Designing an antibody Fv against a bacterial sulfite reductase

A tyrosine on a strand of this sulfite reductase lies against two heavy-chain loops of the starting antibody. Nearby are a glycine-rich loop bearing another tyrosine, and helices presenting a methionine among charged residues. Structures and binding changes alike come from a model's predictions, not from measurement.

Target: MADKMSVEAIADAMFNIVKQYAGKKRYKAGDLTKEILSTYGDKVDKQDCKTAIRTLMDSGRCIYGYAGGSFIALPGTEGAAKG

Starting design: VH: QVQLVQSGAEVKKPGSSVKVSCKASGYTDPYSDISWVRQAPGQGLEWMGRIILVIGIANYAQKFQGRVTITADKSTSTAYMELSSLRSEDTAVYYCARSDFLDLDYSDFGYWGQGTTVTVSS VL: QSVLTQPPSASGTPGQRVTISCSGSSSNIGAYDVNWYQQLPGTAPKLLIYDNDNRPRGVPDRFSGSKSGTSASLAISGLQSEDEADYYCAAYDDSLEGDVFGGGIKLTVL

Structure prediction before any mutation:
């Protein structure tokens, strides 16, 4: 059977997608998860994807943004949720 | 499964204020937002505003700016909406709705409270 | 008036397919995902479709959503009597800096 990706490897893959599409597409947690599942197949699952996203957010590698829904943003973007 | 329970019905006089509570039970995600939506009798849904819990900032629909205040108490998992200077047109059912960022199968307004009827009459 | 326009009513017979429209602009539907809500009489709204075309857990696959340009549609196939309800579209709007709901559409099952 294929080896599972670590949560850290999933988080790195997710970070790279967010970085590549910064300013082009706002990734919601569900969108990002779907793309990871499609790319890596049975090496990943939804729960590890959720944990990876939380790791990105808790570490500050990514930040919370809000524009027509919650999305994952890079630090220093004007898309972060504000009053 | 998150459940939202709102405070009970209120009857108010014009010019007064009302404060409605919305308590979440079950698991709550710190990356969440809570919106308030009202519905006058026989009318549609009207968004009033939202609080984004992780940053503690509220945003209000322009129609309600200056009359509405949305707050949250994380220690009790309770959000509040206060509407001041009430008038008869504010008679409505007031709903809270919650969206959890990491709920991969839901989006904005994924969970709704049961509604709180506020009647404004002299 | 709502910035998202829905017809006030629609009707169908059991087993029929009906389509409910929602028209917006580039500042809302053209830029942001559309959600759909079902409201049965006397109850709170319930999320029916999120992010244009996704069904939450527990929503039957006879409900489907789509979006093209500045318009969105909700389709209900195999119409049933319990589908009689009000249906609302919703999206974020840039110019209002907030969420907007359509005016709602009363679906009657004859």
């Amino acid at each position: 059977m294929a080896d599972k990706m670590s949560v850290e490897a999933i988080a790195d893959a997710m970070f790279n997608i967010v970085k590549q599409y910064a300013g082009k597409k706002r990734y919601k947690a569900g969108d990002l998860t779907k793309e990871i599942l499609s790319t890596y197949g049975d090496k990943v699952d939804k729960q590890d994807c959720k944990t990876a996203i939380r790791t990105l957010m808790d570490s500050g590698r990514c930040i919370y943004g809000y524009a027509g829904g919650s999305f994952i943003a890079l630090p220093g973007t004007e898309g972060a949720a504000k009053g | 499964q998150v459940q939202l329970v709102q405070s009970g019905a209120e009857v108010k006089k014009p010019g007064s204020s009302v404060k409605v509570s919305c308590k979440a039970s079950g698991y709550t995600d710190p990356y969440s937002d809570i919106s308030w939506v009202r519905q006058a009798p026989g009318q549609g849904l009207e968004w009033m505003g939202r609080i984004i819990l992780v940053i503690g900032i509220a945003n209000y629909a322009q129609k309600f700016q200056g009359r509405v205040t949305i707050t949250a108490d994380k220690s009790t998992s309770t959000a509040y909406m206060e509407l001041s200077s009430l008038r008869s047109e504010d008679t409505a059912v007031y709903y809270c709705a919650r969206s959890d960022f990491l709920d991969l199968d839901y989006s904005d307004f994924g969970y709704w409270g049961q509604g709180t009827t506020v009647t404004v009459s002299s | 008036q709502s910035v998202l326009t829905q017809p006030p009513s629609a009707s169908g017979t059991p087993g029929q397919r009906v389509t409910i429209s929602c028209s917006g602009s580039s500042s809302n539907i053209g830029a942001y995902d559309v959600n759909w809500y079902q409201q049965l009489p006397g109850t709170a709204p319930k999320l029916l479709i999120y992010d244009n075309d996704n069904r939450p857990r527990g929503v039957p696959d006879r409900f489907s959503g789509s979006k093209s340009g500045t318009s969105a549609s909700l389709a209900i196939s195999g119409l049933q009597s319990e589908d009689e309800a009000d249906y609302y579209c919703a999206a974020y709007d840039d110019s209002l800096e907030g969420d907007v709901f359509g005016g709602g559409i009363k679906l009657t099952v004859l």

Numbering runs sequentially along each chain. Binder residues are labelled heavy or light, and all others belong to the target. Each candidate is built on the reference, the best design so far, and its substitutions carry forward only if it becomes the new reference.

1. With phenylalanine in place of heavy Tyr31, leucine in place of heavy Asp33, aspartate in place of heavy Leu102 and valine in place of light Tyr32, the candidate likely ranks far below the reference. It cannot be placed reliably, so its contacts are unknown. Plausible costs include removing the hydroxyl that bonds to Asp58 and bringing a charge beside Ile53.

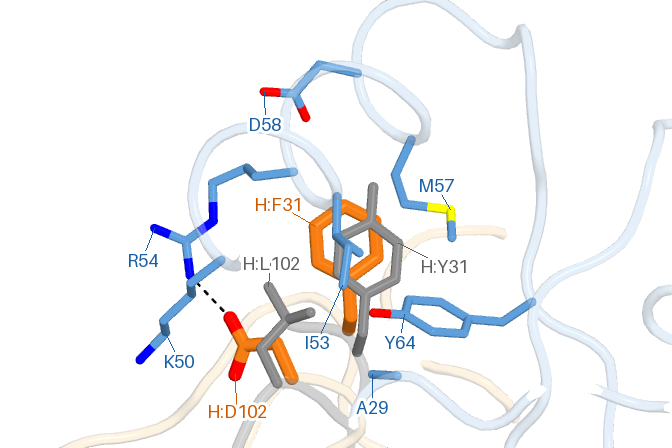
Heavy Phe31 and heavy Asp102 (orange) replace tyrosine and leucine (gray) near target Ile53, Met57 and Asp58 (blue). Each close-up shows one of several predicted models, with close polar atoms joined by dashes; some don't hold up in repeat predictions, and the text doesn't count them.

2. According to the prediction, valine in place of heavy Ile52 and glycine in place of light Asp33 make the binder worse at holding the target. The shorter valine reaches Tyr64 but not Tyr66, while Lys28 loses its salt bridges to light Asp33 and light Asp51. Either loss could matter.

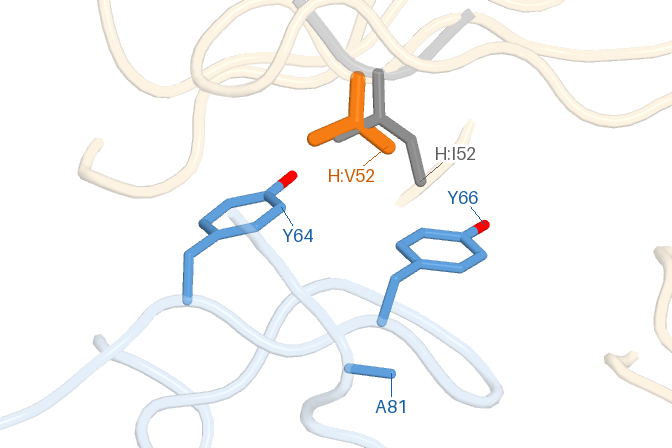
Valine replaces heavy Ile52 near target Tyr64 and Tyr66.

3. With leucine in place of heavy Phe101, the binder is predicted to bind more tightly. This CDR-H3 residue gives up Ala29 but still nestles against Met57, Tyr64, Ser70, Phe71 and Ile72. Elsewhere, heavy Asp33 gains a hydrogen bond to Tyr64, and heavy Asp105 loses its salt bridge to Lys46. Leucine may fit this largely hydrophobic patch more comfortably than a ring. This becomes the reference.

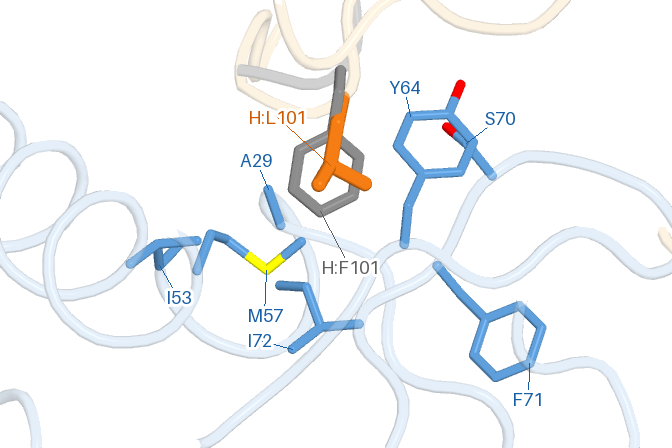
Leucine replaces heavy Phe101 near target Met57, Tyr64 and Phe71.

4. For isoleucine in place of heavy Val54, phenylalanine in place of both heavy Leu101 and heavy Leu102, and valine in place of light Ala31, the predicted binding outlook is negative. Heavy Phe102 trades Lys50 for Met57, and CDR-H1 loses its polar links to Arg54 and Asp58. The added rings may crowd that helix.

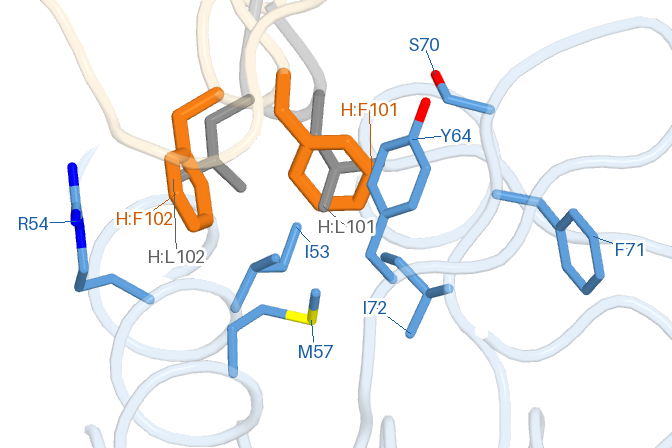
Phenylalanines replace heavy Leu101 and heavy Leu102 near target Arg54, Met57 and Tyr64.

5. Once tryptophan stands in place of both heavy Ile52 and heavy Leu104, valine in place of heavy Leu101 and tyrosine in place of heavy Asp108, the modelled interaction is undermined. The new aromatics all find contacts, but heavy Val101 retains only Ser70, suggesting an underfilled hydrophobic patch.

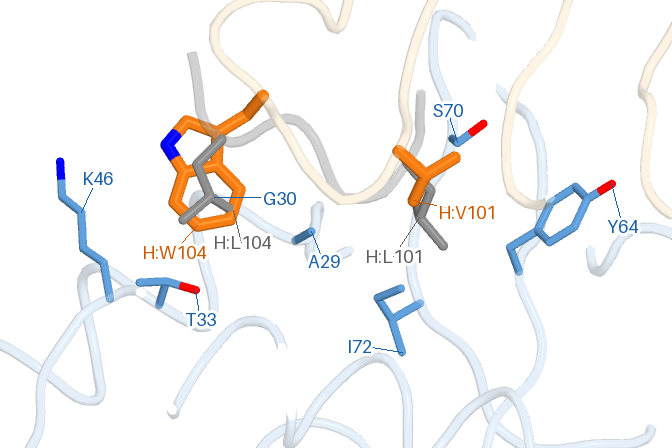
Heavy Val101 and heavy Trp104 replace leucines near target Ala29, Thr33 and Ser70.

6. The candidate with glutamate in place of heavy Asp33 and arginine in place of heavy Ser99 shows better predicted binding. Arginine reaches from CDR-H3 to Gly69, whereas serine has no steady partner. However, glutamate only grazes Tyr64 and Tyr66, and hydrogen bonds to both disappear, so the contacts explain the gain poorly. This becomes the reference.

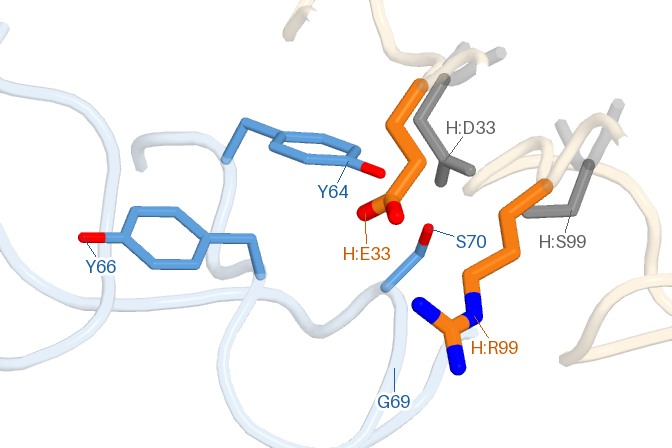
Heavy Glu33 and heavy Arg99 replace aspartate and serine near target Tyr64, Tyr66 and Gly69.

7. With lysine in place of heavy Pro30, tyrosine in place of heavy Ser32, arginine in place of heavy Ile55 and valine in place of light Ala31, the candidate likely ranks above the reference. Lysine adds a salt bridge from CDR-H1 to Asp58. In CDR-H2, arginine exchanges isoleucine's contact with Ala81 for hydrogen bonds to the backbones of Tyr64 and Ala80. The new tyrosine and valine hardly meet the target, so the basic residues probably contribute most, though neither is tested alone. This becomes the reference.

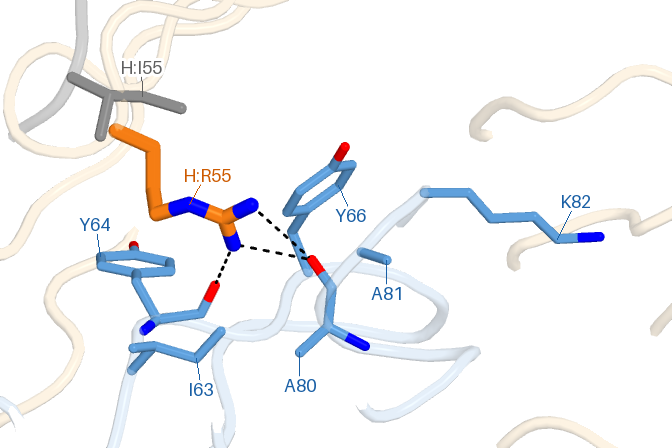
Arginine replaces heavy Ile55 near target Tyr64, Ala80 and Ala81.

8. According to the prediction, serine in place of heavy Arg99 and asparagine in place of light Tyr32 make the binder far worse at holding the target. Serine loses Gly69, and asparagine merely brushes a surface that the tyrosine covers at Arg26, Ala67 and Gly68. Both smaller residues seem to loosen the grip on the glycine-rich loop.

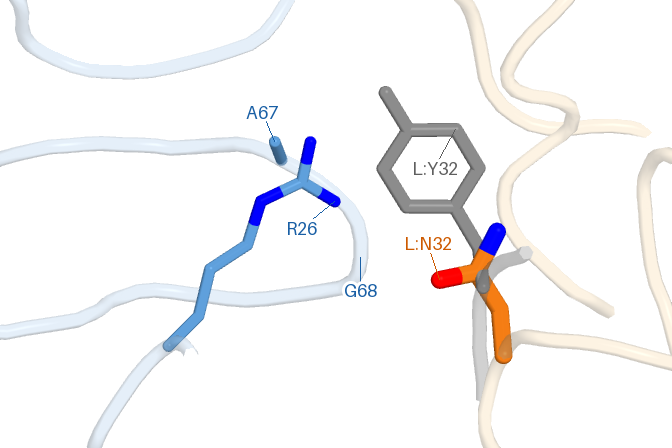
Asparagine replaces light Tyr32 near target Arg26, Ala67 and Gly68.

9. With phenylalanine in place of heavy Leu101 and serine in place of heavy Phe109, the modelled binder appears to bind less tightly. The ring adds Ala29, Ile53 and Ile72, yet broader contact need not mean better fit, as candidate 3 suggests. Heavy position 109 has no steady target contact either way, so any effect there is presumably indirect.

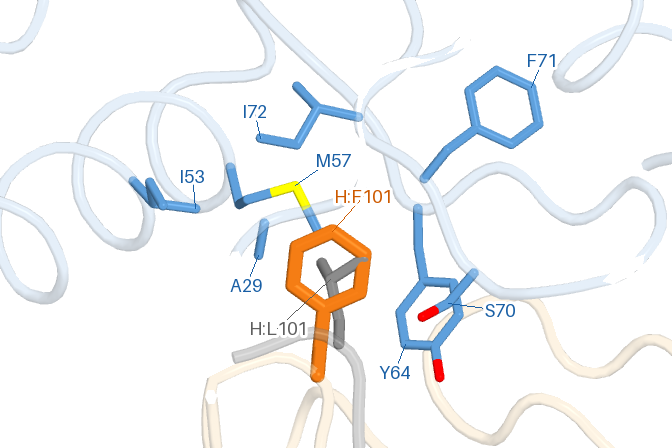
Phenylalanine replaces heavy Leu101 near target Ile53, Met57 and Ile72.

10. For isoleucine in place of heavy Glu33, tyrosine in place of both heavy Leu101 and heavy Ser107, and tryptophan in place of light Val31, the predicted outlook is strongly negative. Heavy Tyr101 loses Met57 and Phe71, perhaps because a polar-tipped ring suits them poorly. The backbone hydrogen bond from heavy position 33 to Tyr64 also disappears.

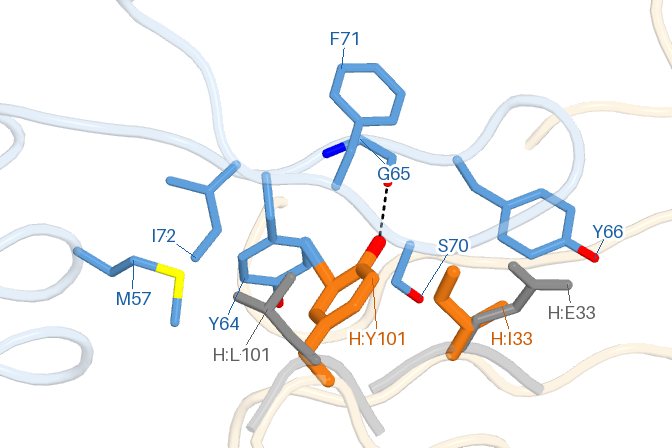
Heavy Tyr101 and heavy Ile33 replace leucine and glutamate near target Met57, Tyr64 and Tyr66.

11. Once isoleucine stands in place of heavy Arg55 and valine in place of heavy Arg99, the computed interaction is severely undermined. Isoleucine rests on Ala81, its side chain unable to hydrogen-bond to the target backbone, and valine falls short of Gly69. Both length and polarity may matter.

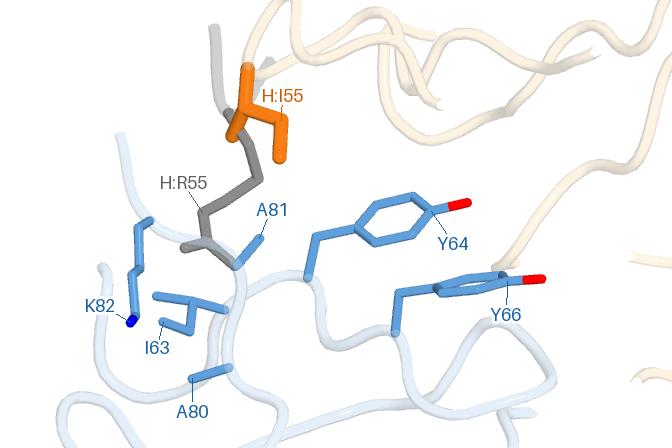
Isoleucine replaces heavy Arg55 near target Tyr64, Ala80 and Ala81.

12. The candidate with arginine in place of light Tyr32 and serine in place of light Asp51 shows poorer predicted binding. Arginine bonds to the Ala67 backbone but brings positive charge beside Arg26, while serine reduces the Lys28 salt bridge to a hydrogen bond. Both plausibly match this basic patch less well.

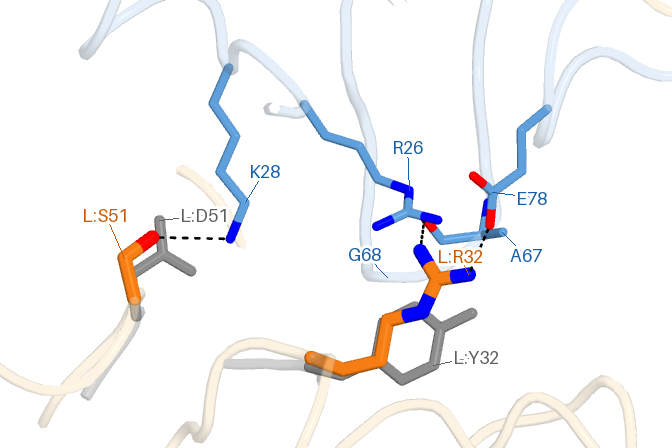
Light Arg32 and light Ser51 replace tyrosine and aspartate near target Arg26 and Lys28.

13. With isoleucine in place of heavy Arg55 and aspartate in place of light Tyr92, the candidate likely ranks far below the reference. Aspartate keeps the CDR-L3 contacts with Ala67 and Gly68 and adds a hydrogen bond, whereas isoleucine again forfeits the bonds to Tyr64 and Ala80. Together with candidate 11, this implicates the lost arginine without isolating it.

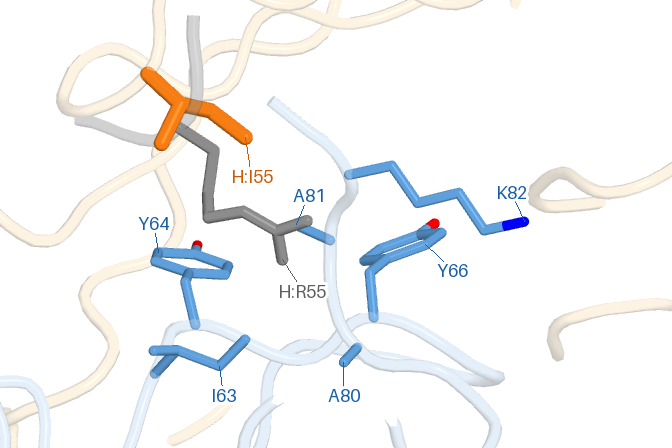
Isoleucine replaces heavy Arg55 beside target Tyr64, Ala80 and Ala81.

14. According to the prediction, tyrosine in place of heavy Leu102 makes the binder worse at holding the target. Like phenylalanine in candidate 4, it keeps Ile53 and Arg54 but trades Lys50 for Met57. Heavy Leu104 also loses Lys46. This helical surface seems to prefer a compact aliphatic side chain.

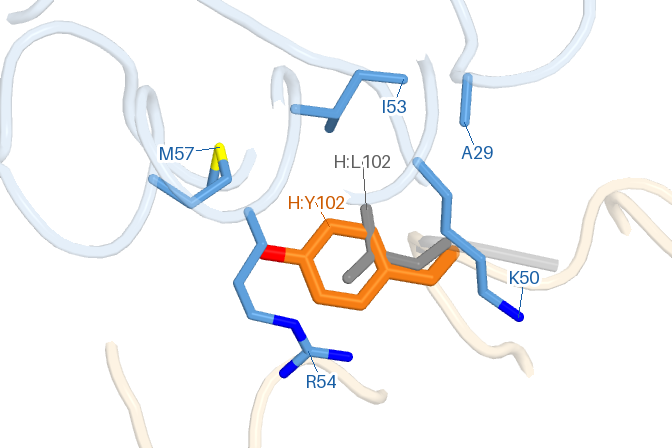
Tyrosine replaces heavy Leu102 near target Lys50, Ile53 and Met57.

15. With glutamine in place of heavy Ile52, the binder is predicted to bind far less tightly. Glutamine hydrogen-bonds to Ser70 and the Gly65 backbone but abandons Tyr64 and Tyr66, and its CDR-H2 neighbours stop leaning on Tyr64. The new polar bonds apparently cannot repay the lost nonpolar contact.

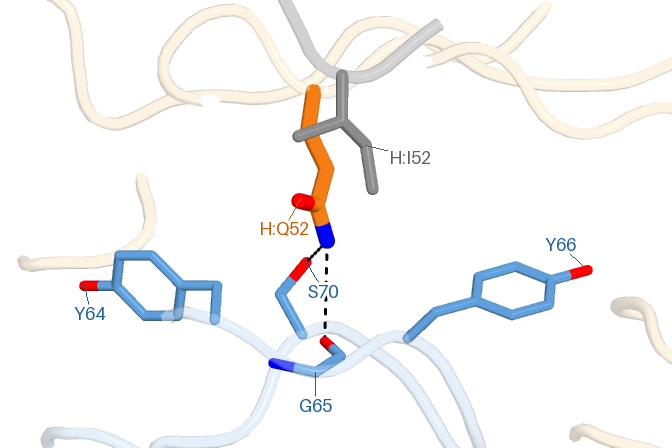
Glutamine replaces heavy Ile52 near target Tyr64, Gly65, Tyr66 and Ser70.

The best design is candidate 7, which also carries the substitutions of candidates 3 and 6. It is predicted to bind far better than the start, with a confidently modelled interface.

Final design: VH: QVQLVQSGAEVKKPGSSVKVSCKASGYTDKYYEISWVRQAPGQGLEWMGRIILVRGIANYAQKFQGRVTITADKSTSTAYMELSSLRSEDTAVYYCARRDLLDLDYSDFGYWGQGTTVTVSS VL: QSVLTQPPSASGTPGQRVTISCSGSSSNIGVYDVNWYQQLPGTAPKLLIYDNDNRPRGVPDRFSGSKSGTSASLAISGLQSEDEADYYCAAYDDSLEGDVFGGGIKLTVL

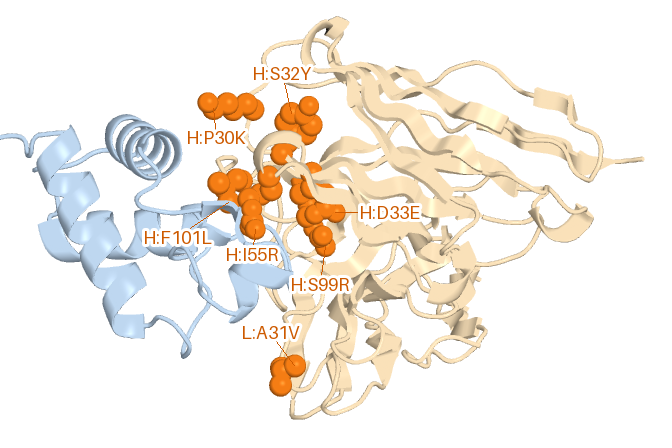
The final complex shows the target in pale blue and the binder in pale orange, with side chains changed from the start as orange spheres.

The predictions favor an aliphatic core: heavy Ile52 against Tyr64 and Tyr66, heavy Leu101 against Met57, Tyr64 and Phe71, and heavy Leu102 along Lys50, Ile53 and Arg54. Single substitutions support each choice. Around this core, on evidence from combined substitutions only, they favor long basic residues, with heavy Arg55 bonding to the target backbone, heavy Arg99 reaching Gly69 and heavy Lys30 pairing with Asp58. They likewise favor keeping heavy Tyr31 at Asp58, light Tyr32 over the glycine-rich loop and acidic light Asp51 opposite Lys28. They disfavor rings at heavy positions 101 and 102, positive charge beside Arg26, and trading nonpolar contact with the target's tyrosines for hydrogen bonds.